A binder for this DUF6950 domain-containing protein from Rhodobacterales faced a mixed surface of helix and strands, where nonpolar side chains lay beside glutamates and exposed backbone. The chemical problem was to cover that surface without stripping water from polar groups and leaving them unpaired. All structures and binding outcomes here came from computation, and none was measured.

Target sequence: MTRKTLGWQNRLTAYLAASATAPFRPGTLDCATFAAGAVEAMTGVDLAAEWRGRYRTLEAGRAMLAEAGFADQVDLVASLLTEVPPSMAHAGDVAVVEEGETVGLGIVQGEMIYVVTPAAGFGLVPRDRMVRAFSV

Starting nanobody, numbered sequentially rather than by an antibody scheme: EVQLVESGGGVVQPGGSLRLSCAASGFSIRYARLYWYRQAAGIERELIASIWFFDITNYVDSVKGRFTISRDNSENTMYLQMNSLRAEDTGLYYCAAKEFRLKGPEFYWGQGTLVTVSS

This is the structural model for those sequences.
Amino acid sequence: MTRKTLGWQNRLTAYLAASATAPFRPGTLDCATFAAGAVEAMTGVDLAAEWRGRYRTLEAGRAMLAEAGFADQVDLVASLLTEVPPSMAHAGDVAVVEEGETVGLGIVQGEMIYVVTPAAGFGLVPRDRMVRAFSV
Amino acid sequence: EVQLVESGGGVVQPGGSLRLSCAASGFSIRYARLYWYRQAAGIERELIASIWFFDITNYVDSVKGRFTISRDNSENTMYLQMNSLRAEDTGLYYCAAKEFRLKGPEFYWGQGTLVTVSS
């Protein structure tokens, strides 16, 4: 079971601040590797270890997920973390967010969810966009 | 409807101070990157300051140490404190906002407030 370690709040905050100024790059800083990086900052465990640095386009990343038997990155996260109701999501939890038909992964902190998308890069969405949550 | 409304401009002597306000409606500034631009007569609009989450701020060199950008999320308002004003700070000051959306950002502009630094 992946567990937060002493000092995780400061490490999460530092990770989020660093991600805000980093460019979107598939395989390095994208929706999935952003979420995995936050989990690693909190726990020391990189859930994306088999994926990070192994693709350079979103198409290639999706192909790797499909070959591994996952429909998408949400399916992968669901295989690795325990799902909880969105109302029970706490700081550091992984969130699935929706805006119309657009879906993203993010990290909960307070009343905000930090996200990284190809269209907009790094940003924030309110908690009411969260449709699923996964405990860290 | 989204609006950004600047206020606080006016005439001030060199070395003086002004505080500009940018009141937002129709969206929350909490989820936006916020900007101040200025435009002197005959010159293209210049980005001078920005503020993002964790109060990450950026300033153009000509205003560093003299101007301070800030925000109040509960009032949905951004500010620019301008100190040690100089004649070259004269111009029309605009606020702008880039609101994050999953499918791409939205950009909003105010109409501007005039600052005149004159003896």
């Amino acid at each position: 079971m992946t567990r937060k370690t002493l000092g995780w709040q400061n490490r999460l905050t530092a990770y989020l601040a660093a991600s805000a100024t980093a460019p979107f790059r598939p395989g390095t800083l994208d929706c999935a590797t952003f979420a995995a990086g936050a989990v690693e900052a909190m726990t020391g465990v990189d859930l994306a270890a088999e994926w990070r640095g192994r693709y350079r386009t979103l198409e290639a990343g999706r192909a790797m997920l499909a070959e591994a038997g996952f429909a998408d990155q949400v399916d992968l996260v669901a295989s690795l973390l325990t799902e909880v109701p969105p109302s029970m999501a706490h700081a550091g939890d992984v969130a699935v967010v929706e805006e119309g038909e657009t879906v993203g992964l993010g990290i909960v902190q307070g009343e905000m969810i930090y996200v990284v998308t190809p269209a907009a890069g790094f940003g924030l969405v309110p908690r009411d966009r969260m449709v699923r949550a996964f405990s860290v | 409807e989204v609006q950004l409304v600047e206020s606080g401009g006016g005439v001030v002597q060199p070395g003086g101070s002004l505080r500009l306000s940018c009141a937002a409606s129709g969206f929350s500034i909490r989820y936006a990157r916020l900007y101040w631009y200025r435009q002197a007569a005959g010159i293209e609009r210049e980005l001078i300051a920005s503020i993002w989450f964790f109060d990450i701020t950026n300033y153009v060199d000509s205003v560093k140490g003299r101007f301070t950008i800030s925000r109040d999320n509960s009032e949905n308002t951004m500010y620019l404190q301008m100190n040690s004003l100089r004649a070259e700070d004269t111009g029309l000051y605009y606020c702008a906002a880039k609101e994050f959306r999953l499918k791409g950002p939205e950009f909003y502009w105010g109409q501007g407030t005039l600052v005149t630094v004159s003896s």

The first variant, L102→S, changed a CDR3 leucine that lay against target V97, E98, E99 and T102 and made backbone hydrogen bonds to E99 and T117. It was predicted to bind worse than the start. No reliable pose emerged, but serine was probably too small and polar to fill the leucine's place.

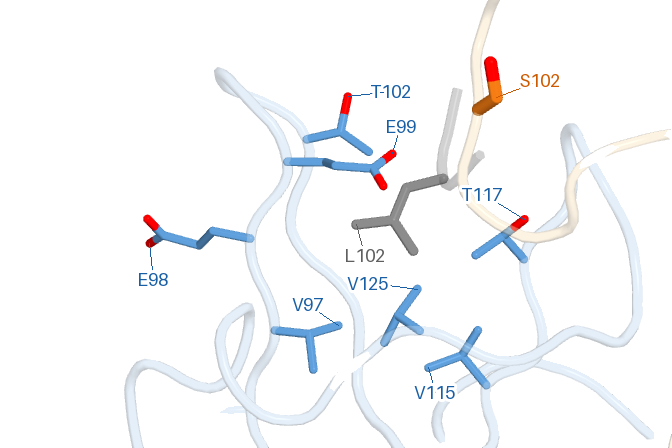
L102→S overlaid on the earlier pose, with the old side chain gray, the new one orange and target residues, including V97, E99 and T102, blue. Here and below, any dashes link polar atoms that lie close in one sampled model; the text follows the consensus of the predictions, so the two can differ.

R101→K altered the neighboring binder residue, which only grazed target E99 and A120. This variant came out far ahead in the prediction and became the running best. Lysine kept both the positive charge and the same marginal contacts, which left the gain unexplained.

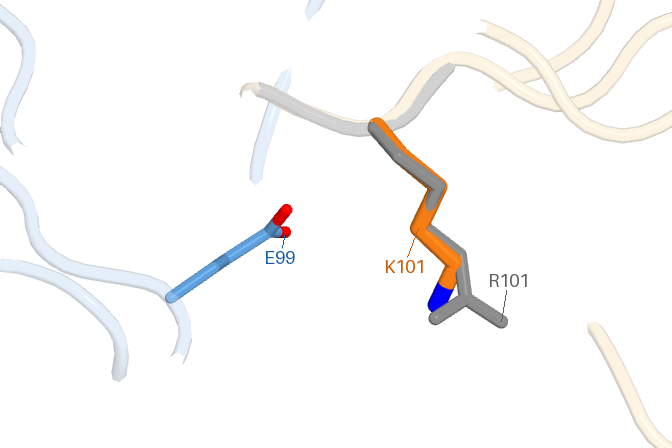
R101→K beside target E99.

In CDR2, F53→T + F54→L replaced two rings, the first resting on target F122, G123 and L124, the second on L16, A17, A20, Y114 and F122. Predicted affinity was far lower. T53 retained target F122 and L124, L54 reached only A17 and Y114, and binder R33 lost its hydrogen bond to the target F122 backbone. Reduced nonpolar coverage was a plausible cause, though this pair alone could not apportion it.

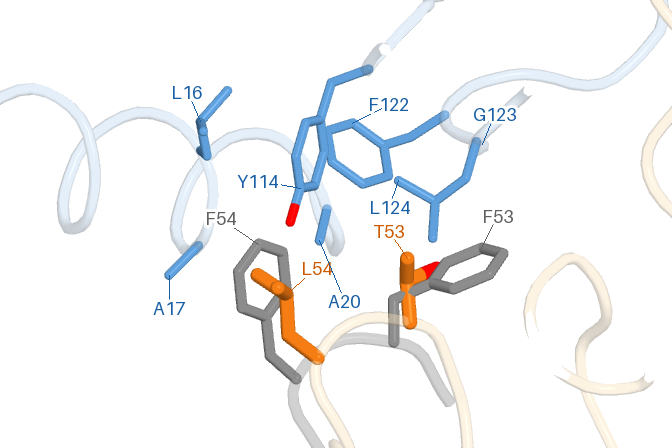
F53→T + F54→L near target A17, Y114, F122 and L124.

F54→R put a charge in place of the ring spanning the target helix, Y114 and F122. It ranked lower than the running best. Arginine formed a hydrogen bond to target Q109 but gave up the ring's packing, and one exposed polar bond probably could not repay that loss.

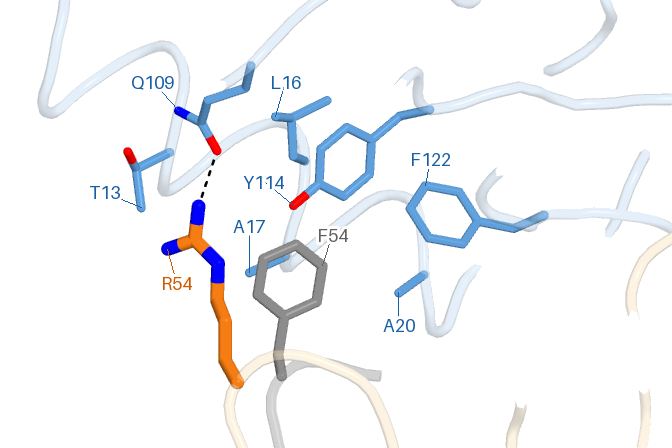
F54→R among target L16, A17, Q109 and Y114.

F53→Y added a hydroxyl to the ring lying on target F122, G123 and L124. The replacement was predicted to be neutral and was not kept. Tyrosine met the same three residues, so the hydroxyl apparently contributed little.

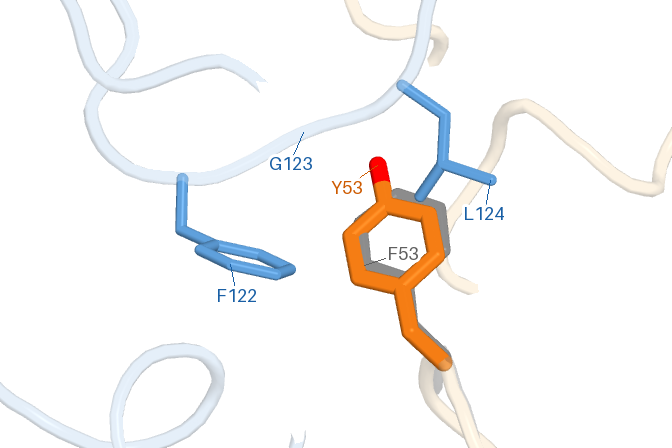
F53→Y with target F122, G123 and L124.

In CDR1, R30→I removed an arginine that leaned on target M112. The variant came out behind in the prediction. Isoleucine only brushed target M112 and L124, while binder F54 lost target A20 and F122 and binder R33 lost its hydrogen bond. The cost may have come from these shifts in the surrounding loops more than from isoleucine itself.

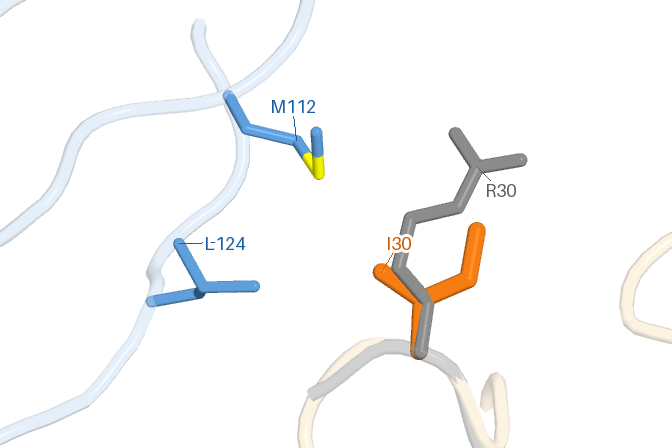
R30→I near target M112 and L124.

F53→T + P105→N changed the ring on target F122, G123 and L124 together with a CDR3 proline touching target A120. Predicted to bind better, the pair joined K101 in the running best. T53 touched only target L124, while N105 stayed against A120 and hydrogen-bonded to its backbone. Binder W52 gained contact with target A20 and F122 and a hydrogen bond to the A20 backbone, although binder F54 lost those two residues and R33 lost its bond. Threonine may have made room for the tryptophan while asparagine added an anchor, but neither replacement was tested alone.

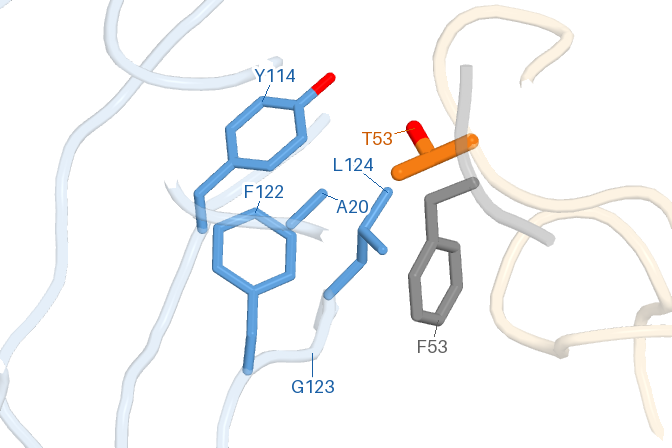
F53→T with target A20, F122 and L124.

F100→T + G104→L altered a CDR3 ring covering target V115, A120, F122, G123 and V125, and a glycine that skimmed A119 and A120. The variant ranked far lower and could not be placed on the target with confidence. Losing the ring, crowding the loop at the glycine, or both could have been responsible.

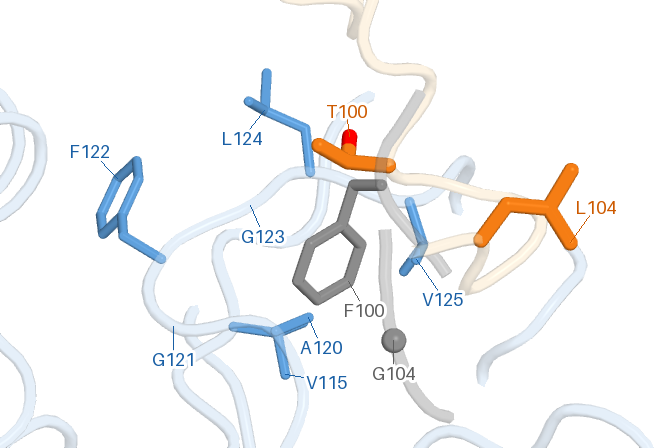
F100→T + G104→L overlaid on the earlier pose near target V115, A120, F122 and V125.

L102→Q exchanged the leucine against target V97, E98, E99 and T102 for an amide. It was predicted to be strongly deleterious, and its pose was uncertain. Since glutamine offered more bulk than serine, the position seemed to need leucine's nonpolar character or branched shape, beyond size alone.

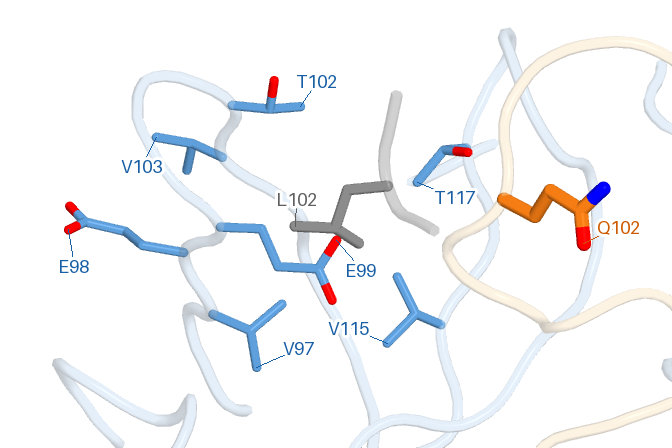
L102→Q overlaid on the earlier pose beside target V97, E99 and T102.

W52→M replaced the CDR2 tryptophan that covered target A20, F122, G123 and L124 and bonded to the A20 backbone. Predicted affinity fell sharply, with no dependable pose. Methionine, though nonpolar, presumably could not stand in for a broad ring bearing a hydrogen-bond donor.

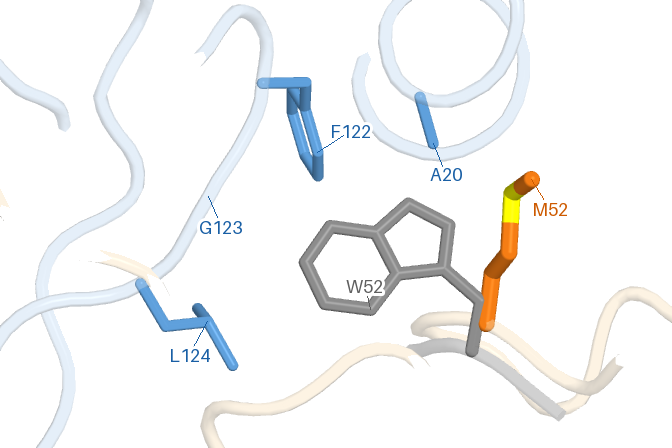
W52→M with target A20, F122, G123 and L124.

W52→Q + K101→R changed that same bridging tryptophan and restored arginine at the fringe of target E99 and A120. This pair finished far behind in the prediction, and its contacts could not be trusted. Both replacements were suspect, given the earlier results at each position.

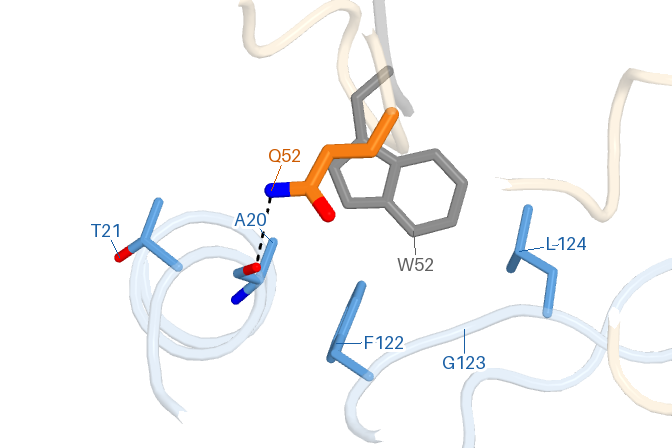
W52→Q near target A20, T21, F122 and L124.

Y31→F took the hydroxyl from a CDR1 ring set against target M112, L124, V125 and P126. The ranking was essentially unchanged, and the running best kept tyrosine. Phenylalanine preserved all these contacts, suggesting that the ring did the work.

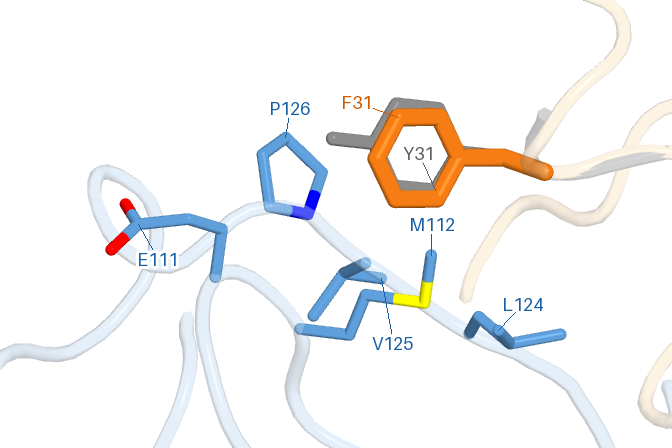
Y31→F against target M112, L124, V125 and P126.

R30→I was tried again, now alongside T53 and N105, with the arginine still resting on target M112. It was predicted to be beneficial and was carried forward. Isoleucine again scarcely reached target M112 and L124, but binder F100 gained contact with L124. The contacts that binder R33 and F54 had lost in the earlier attempt were already absent, so the replacement may no longer have carried that cost. Its value evidently depended on the rest of the binder.

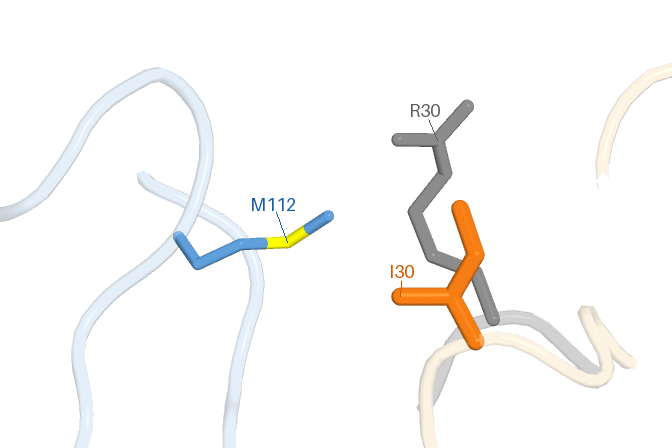
R30→I beside target M112.

F54→L, this time alone, replaced the ring now lying on target T13, L16, A17 and Y114. The variant was predicted to bind far worse. Leucine held only A17 and Y114, and binder W52 lost its hydrogen bond along with its contacts to target F122 and G123. The phenylalanine therefore appeared both to cover the helix and to help position the tryptophan.

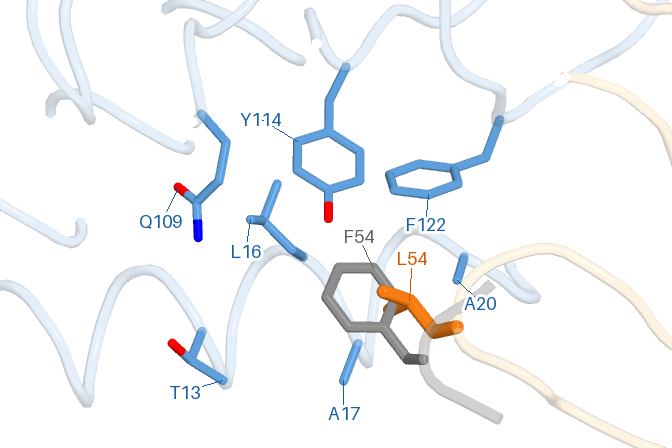
F54→L among target T13, L16, A17 and Y114.

T53→M + L102→N changed the threonine touching target L124 and the leucine nestled among V97, E98, E99, T102 and V125. It ranked far below the running best and yielded no credible pose. Another polar residue at binder position 102 was the likelier cause, although an effect of methionine could not be excluded.

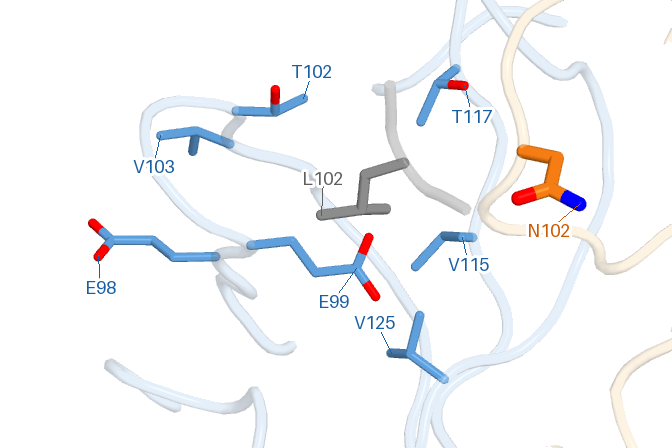
L102→N overlaid on the earlier pose near target E98, E99, T102 and V125.

F100→L put an aliphatic side chain in place of the ring spread over target V115, A120 and F122 through V125. Predicted affinity was much lower. With no reliable pose to inspect, the likeliest reading was that this patch needed the ring's size and flatness as well as its hydrophobicity.

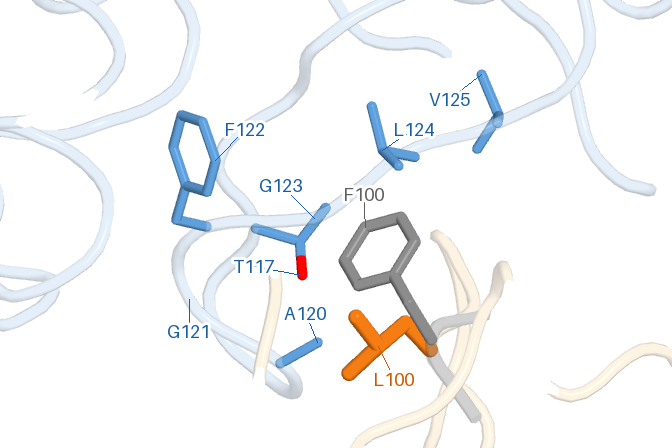
F100→L with target A120, F122, G123 and V125.

Y31→K + F54→M exchanged two rings for flexible chains, one at target M112, L124, V125 and P126, the other at T13, L16, A17 and Y114. The prediction put this variant far behind, and its placement was unresolved. Lost aromatic packing at either site might have explained the result, as might a charge on a nonpolar patch.

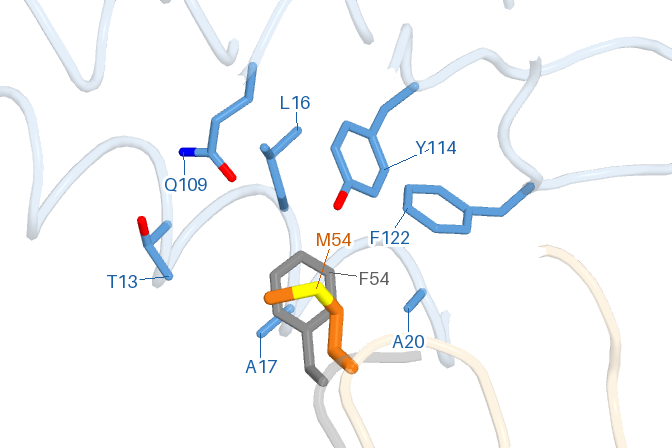
F54→M overlaid on the earlier pose near target T13, L16, A17 and Y114.

The best design overall carried R30→I + F53→T + R101→K + P105→N. It ranked far higher than the start, with a confidently modelled interface.

Final sequence: EVQLVESGGGVVQPGGSLRLSCAASGFSIIYARLYWYRQAAGIERELIASIWTFDITNYVDSVKGRFTISRDNSENTMYLQMNSLRAEDTGLYYCAAKEFKLKGNEFYWGQGTLVTVSS

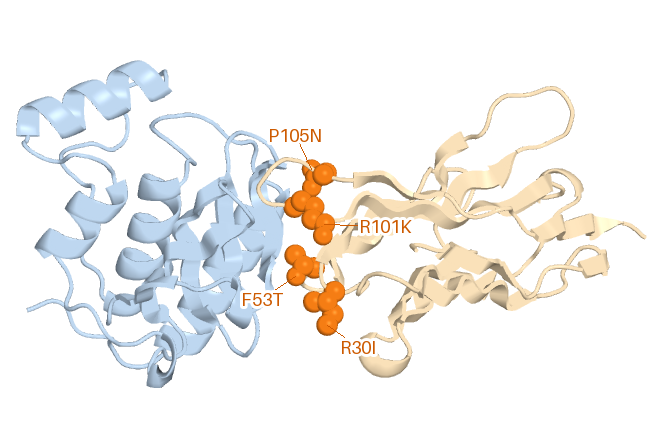
The final complex, with the target pale blue, the binder pale orange and side chains that differ from the start as orange spheres.

The predictions favored a binder built around large nonpolar side chains: W52 bridging the target's helix and strand, F54 on the helix and target Y114, F100 across the strands, and L102 beside target V97, with a backbone hydrogen bond to E99. At binder position 31, either tyrosine or phenylalanine served. Around this core they favored lysine over arginine at 101, the small T53 paired with the hydrogen-bonding N105, and isoleucine at 30 only once that pair was present. They disfavored polar side chains at 102 and every nonaromatic replacement tried at 52, 54 or 100, even hydrophobic ones.